The target was a cyclic nucleotide-binding domain-containing protein from Hyphomicrobiales.

Target sequence: MNRLTFRKGETISQRDTALTSLMIGRSGVVAIDERDDNETLELSRLAPGDFFGERGVLLGALEFADYRALTAAVIYEVPKDKIAQIMRERPAIAEELALLLDNRTRAEEALHRDDHPHASAHQLALSKRIRQLSMV

Starting minibinder: MSKEEKEKIILLLEFQRDNPDPSEEKKEEIKKILGPELGIVLEKYYSLRKYFLKLADKEGDNQ

Computed backbone of the complex, before any changes:
Amino acid sequence: MNRLTFRKGETISQRDTALTSLMIGRSGVVAIDERDDNETLELSRLAPGDFFGERGVLLGALEFADYRALTAAVIYEVPKDKIAQIMRERPAIAEELALLLDNRTRAEEALHRDDHPHASAHQLALSKRIRQLSMV
Amino acid sequence: MSKEEKEKIILLLEFQRDNPDPSEEKKEEIKKILGPELGIVLEKYYSLRKYFLKLADKEGDNQ
């Protein structure tokens, strides 16, 4: 686990990066930014205690947005291997992370325009993949 | 996803953004609006948040 510090305005993670760690906000505010051609749009914010990087750690998926220090920020970085150990020791954590990732995916779709499929099969596949990670 | 489900998911996200450490009374109030499914998601979010903060404190900080 690493303690990372960022000055106001610094990029914490760029879009199209597959994070290999869960990122936990210890202090400061993190903005989530979507880039469109010539514009940056702030989609939301993360307060201390919030976390991100679960889609990379759980699925190997790329982040769809930039994460930017809106204020000076301290982030704790928990490596994928540590997360896998936690999920093995506490299977309820894995199920809770899967539920929250699915909800965050639906929230991302709801924040965009009007036009998205929904999938119970997606949540089931996610749970299966998380259990596979926890076996090693 | 229905318009009503969309609105409730957005409300949940906004609540989480605006309330890093809500009182139990405040959580119970919002859960009545969110309904039982999203109420569970709300509680799991704060449970995980608490767990990960404790994990970070134990490994990174004794000051």

All structures and outcomes were computed, and none was confirmed by experiment.

## Variant 1: E37K+L38F

Binder E37 and L38, on helix 3, only grazed target R106 and N103, respectively. With E37K+L38F in place, predicted binding stayed about level, and the starting design remained the parent. K37 brought a like charge near target R106, possibly offset by a new salt bridge from binder E5 to that arginine. F38 remained peripheral.

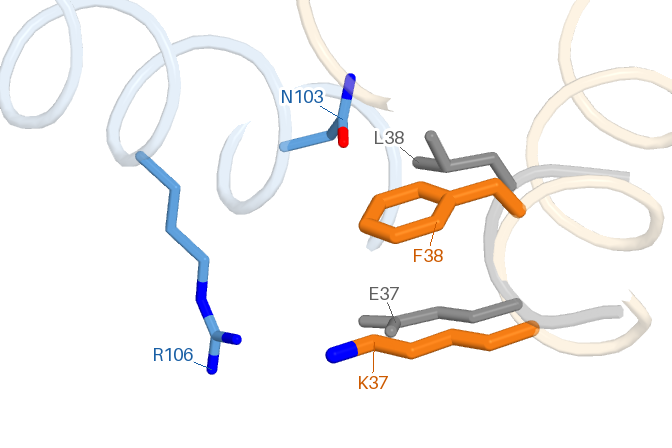
E37K+L38F is shown with old side chains in gray, new ones in orange, and target N103 and R106 in blue. In every panel, a dashed line is a polar contact in that particular model; the text follows the consensus of the predictions, so the two can differ.

## Variant 2: L13V+K44L

Binder L13, on helix 1, brushed target A107, while K44 formed a salt bridge with target E96. The variant's predicted affinity stayed close to the parent's. V13 remained marginal, and L44 lay against target E96 and L99, suggesting that nonpolar packing could replace the charge pair.

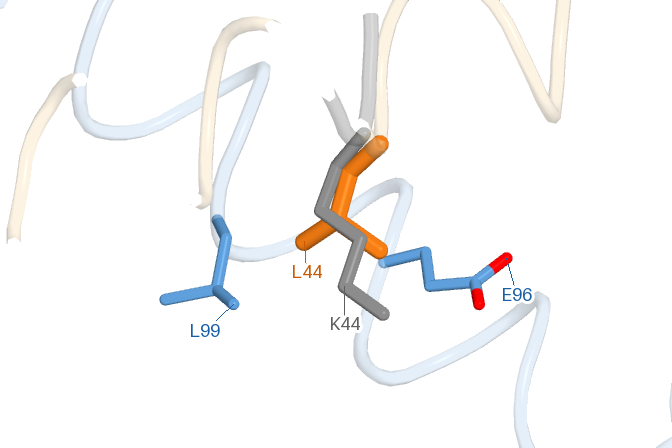
K44L is shown with target E96 and L99.

## Variant 3: Q16K+A56V

Binder Q16, on helix 1, had no steady partner, and A56, on helix 3, rested against target Y76. Following Q16K+A56V, the target was predicted to be bound better, and this variant became the parent. The pose shifted, K16 grazed target N103, and V56 reached target I24, R26 and Y76. Valine's branched side chain may have covered these strands more fully, although neither edit was tested alone.

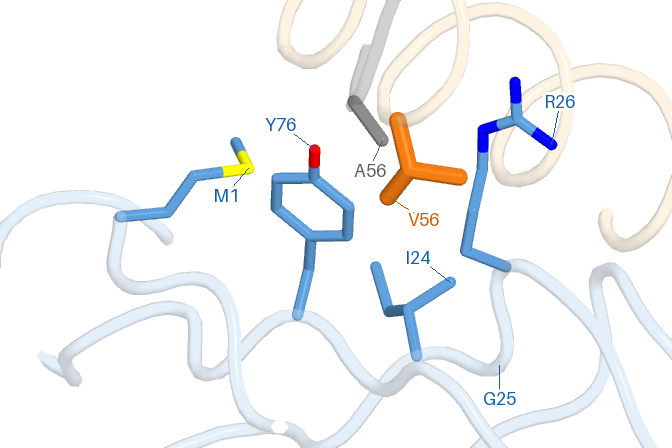
A56V is shown with target I24, R26 and Y76.

## Variant 4: K6R+L48D

Binder K6 touched target A110, while L48, midway along helix 3, sat among target F51, L97 and L100. The takeaway for K6R+L48D was that modelled binding deteriorated sharply. No reliable pose emerged, but the cost of burying a carboxylate in a hydrophobic patch was a likely cause.

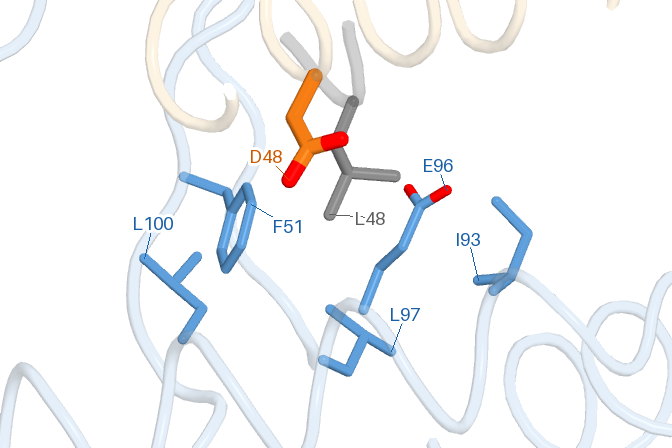
L48D is shown with target F51, I93, L97 and L100.

## Variant 5: L11V+E59R

Binder L11 made no lasting contact, and E59, late in helix 3, lay against target M1 and Y76. L11V+E59R was predicted to impair binding. V11 stayed off the interface, and R59 kept only target M1. Arginine may have been poorly suited to a position near positively charged target K82.

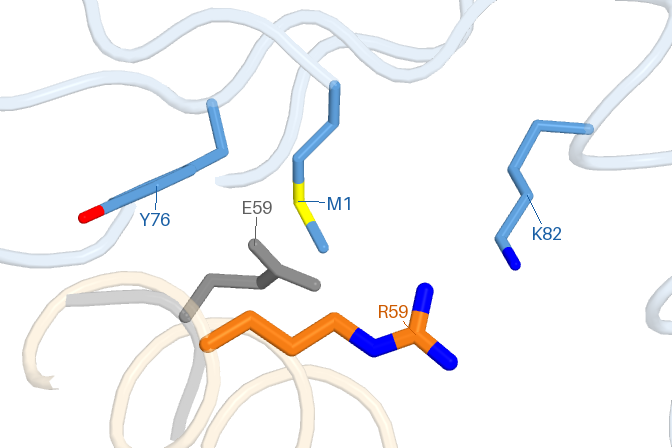
E59R is shown with target M1, Y76 and K82.

## Variant 6: I10L+K44N

Binder I10 contacted target A110 and L111, and K44 lay along target E96 and L99. With I10L+K44N in place, predicted binding fell steeply. L10 only skimmed target L111, L126 and I130, while N44 lost target L99. Short, polar asparagine perhaps lacked the packing surface of lysine or leucine, but the edits' effects could not be separated.

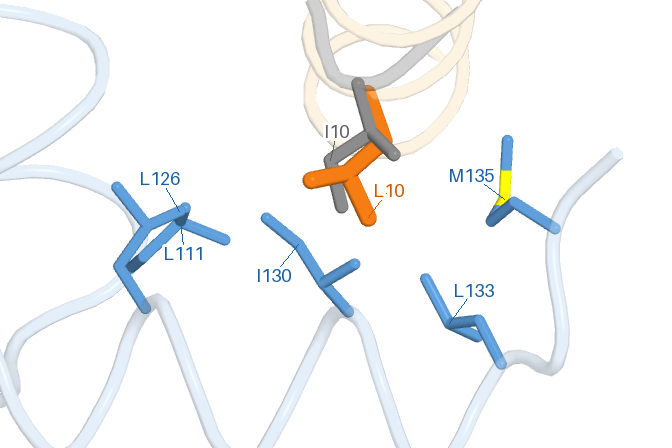
I10L is shown near target L111, L126 and I130, with the old binder laid onto the new pose.

## Variant 7: R49K+D57T

On helix 3, binder R49 hydrogen-bonded to the backbone of target P48 and touched target G49 and D50, while D57 paired with target R26. The variant's predicted affinity rose above the parent's, and both edits were carried forward. K49 formed a salt bridge with target D50, whereas T57 scarcely reached target R26. The new charge pair may have helped, as may others that joined binder E14 to target R131 and binder E59 to target K82.

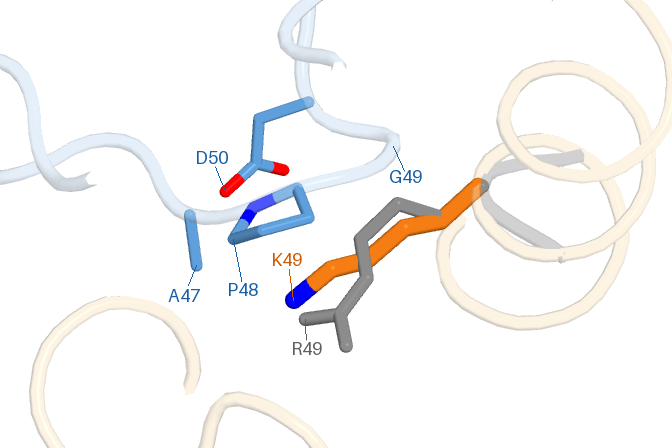
R49K is shown with target P48, G49 and D50.

## Variant 8: Y45H+V56L+T57D

Binder Y45 hydrogen-bonded to target D50 and touched target L100, V56 covered target I24, R26 and Y76, and T57 grazed target R26. Following these edits, the target was expected to be bound about as well as by the parent. H45 largely withdrew, L56 kept valine's partners, and D57 regained its salt bridge to target R26. Loss and gain may have cancelled.

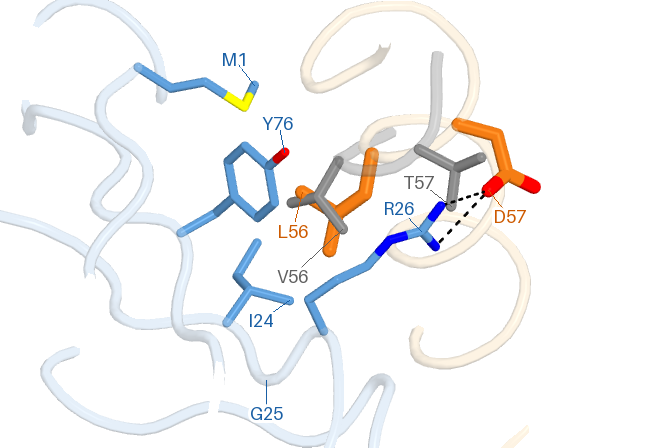
V56L+T57D is shown with target I24, R26 and Y76.

## Variant 9: S2T+I10L+D18Q

In this parent, binder S2 in the opening loop and I10 and D18 on helix 1 all lacked steady contacts. The verdict for S2T+I10L+D18Q was that computed binding improved, making it the parent. L10 settled against target A110 and L111, Q18 brushed target R131, and T2 stayed free. Leucine's hydrophobic packing plausibly contributed. Since variant 6 also carried I10L, its decline more likely reflected K44N or the different background.

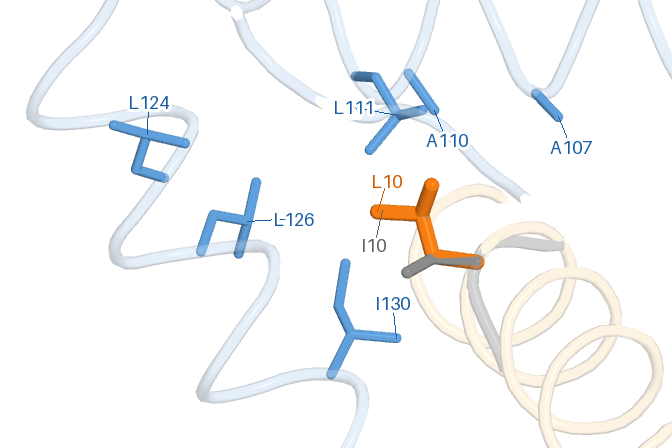
I10L is shown with target A107, A110 and L111.

## Variant 10: K44Y+Y51L

Binder K44 touched target L99, and Y51, further along helix 3, lay across target I86, R90 and I93. K44Y+Y51L was predicted to impair binding severely. The complex could not be modelled with confidence, so the cause remained uncertain. Leucine may have been too small to replace the ring at 51, or tyrosine too bulky at 44.

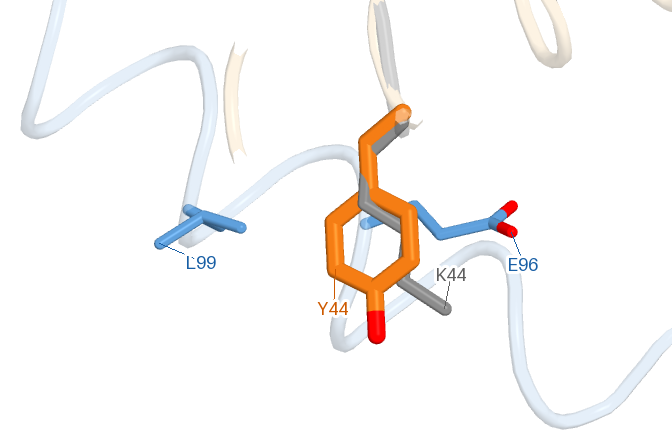
K44Y is shown near target E96 and L99, with the variant laid onto the parent's pose.

## Variant 11: I9Q+D61E

Binder I9 rested on target R106 and A107, while D61, at the end of helix 3, paired with target R26 and hydrogen-bonded to target Y76. With I9Q+D61E in place, predicted binding was essentially unchanged. Q9 touched target R106 and A110 and hydrogen-bonded to target N103, perhaps compensating for E61, which lost its hold on the target.

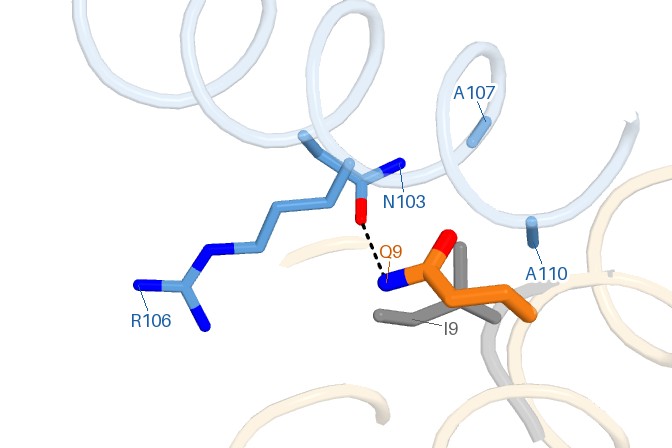
I9Q is shown with target N103, R106, A107 and A110.

## Variant 12: L13R+E14Q+L48A

Binder L13 touched target L111, E14 touched target I130, and L48 nestled among target F51, I93 and L97. The variant's predicted affinity sank far below the parent's. R13 added a hydrogen bond to the backbone of target L43, Q14 disengaged, and A48 merely grazed target E96 and L100. Alanine probably left the hydrophobic patch unfilled, consistent with variant 4, although neither variant isolated position 48.

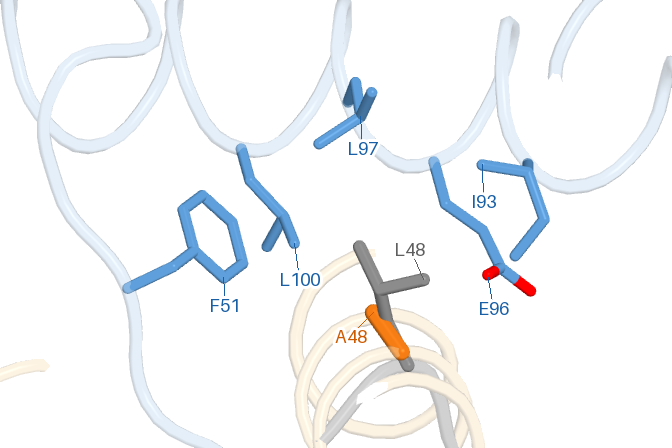
L48A is shown with target F51, I93, E96, L97 and L100.

## Variant 13: K6F+I9W+R17Y

Along helix 1, binder K6 met target A110, I9 met target R106 and A107, and R17 skimmed target E42, S44 and R45. Following these edits, the target was predicted to be bound far less well. F6 reached target L111 and L126, W9 kept target A107, and Y17 lay on target S44 and R45. Binder L10 and L13 lost their packing, however, suggesting that the bulky rings disturbed the helix's fit.

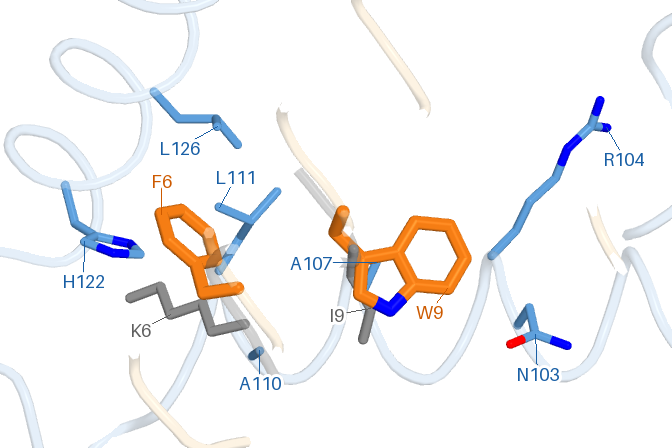
K6F+I9W is shown with target A107, A110, L111 and L126.

## Variant 14: R17M+Q18I+F52W

Binder R17 lightly touched target E42, S44 and R45, and Q18 grazed target R131. F52, on helix 3, sat among target L22, I24, F51, I93 and L97. The upshot was that modelled binding deteriorated. M17 met target S44 and I130, I18 met target L133, and W52 kept phenylalanine's partners while adding target I83. These richer contacts did not explain the decline.

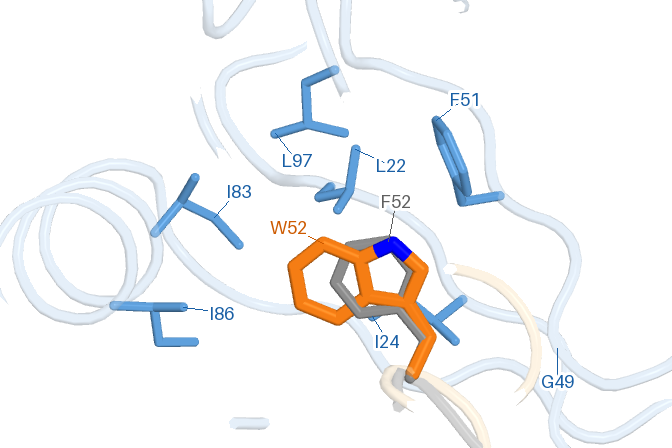
F52W is shown with target L22, I24, F51, I83 and L97.

## Variant 15: L38D+T57Q

Binder L38 brushed target N103 and R106, and T57 leaned on target R26. L38D+T57Q was predicted to weaken binding. D38 made no steady contact, while Q57 kept target R26. The cost may have been indirect, since binder E14, E59 and G60 lost interactions with target I130, K82 and Y76, respectively.

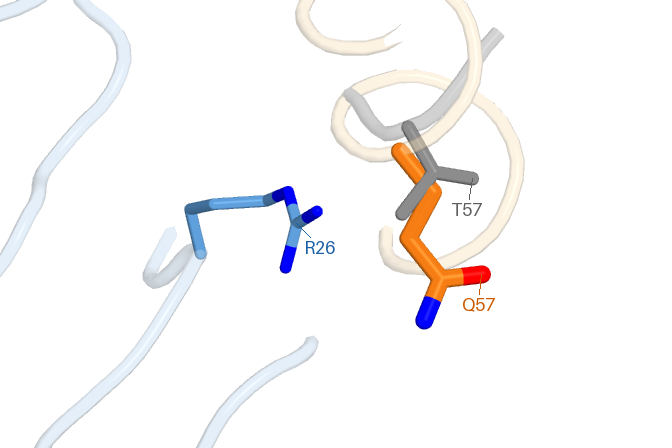
T57Q is shown with target R26.

## Variant 16: L13S+G60E

Binder L13 touched target L111, and G60 made a backbone hydrogen bond with target Y76. With L13S+G60E in place, predicted binding held roughly steady. S13 only grazed target A107, while E60 gained a salt bridge with target R3 and contact with target R26. Binder E59 and D61 lost their salt bridges, so the added acid seemingly just redistributed the interactions.

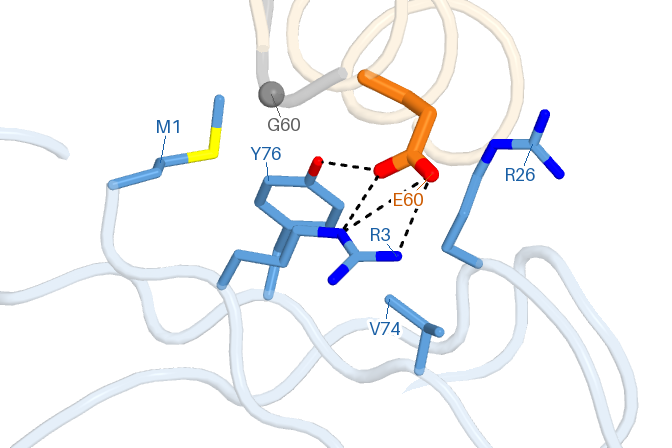
G60E is shown with target R3, R26 and Y76.

## Variant 17: E37Y+K49Y+F52P

Binder E37 and K49 formed salt bridges with target R106 and D50, respectively, and F52 occupied the hydrophobic site around target F51. The variant's predicted affinity dropped far below the parent's, and no dependable pose was found. Proline probably disrupted helix 3 besides removing the ring, although the lost charges could also have mattered.

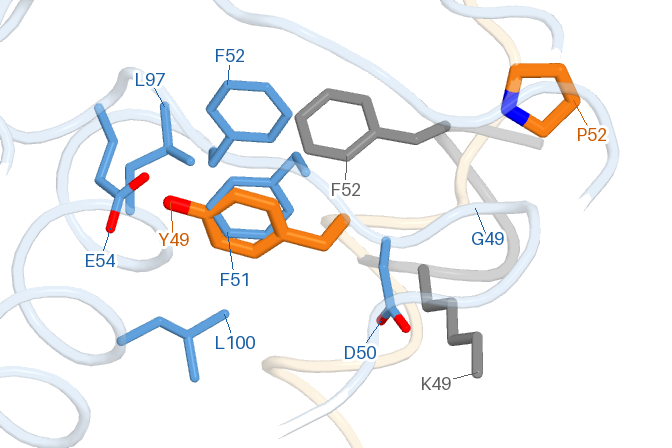
K49Y+F52P is shown near target G49, D50, F51 and L97, with the variant laid onto the parent's pose.

## What the predictions favored

The best design was variant 9, which carried S2T+I10L+Q16K+D18Q+R49K+A56V+D57T and was predicted to bind far better than the starting design.

Final sequence: MTKEEKEKILLLLEFKRQNPDPSEEKKEEIKKILGPELGIVLEKYYSLKKYFLKLVTKEGDNQ

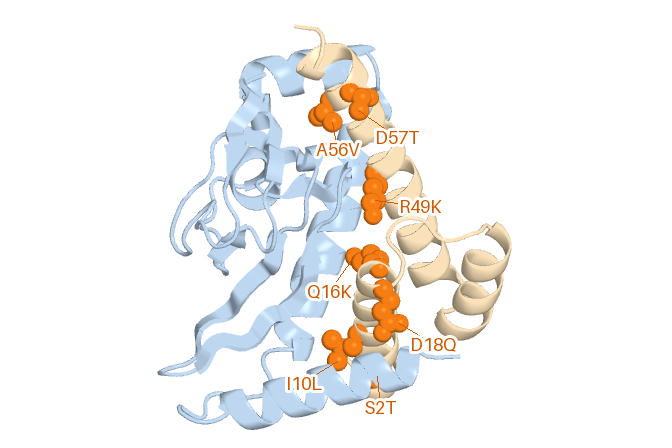
The final complex is shown with the target in pale blue, the binder in pale orange, and side chains that differ from the start as orange spheres.

Because edits came in groups, preferences at single positions remained inferences. The predictions favored a hydrophobic center on binder helix 3: leucine at 48 and phenylalanine at 52 against target F51, I93 and L97, with tyrosine at 51 across target I86 and R90. Around it, they favored valine or leucine at 56, lysine at 49 beside target D50, and lysine or leucine at 44 to reach target L99. Acids near the binder's C-terminus complemented target R26 and K82, though a further acid brought no clear gain. On helix 1, leucine at 10 suited target A110 and L111.

The predictions disfavored variants with a charged or very small residue at binder position 48, proline or tryptophan at 52, asparagine at 44, arginine at 59, or several aromatic rings along helix 1, as well as the pairs K44Y+Y51L and L38D+T57Q.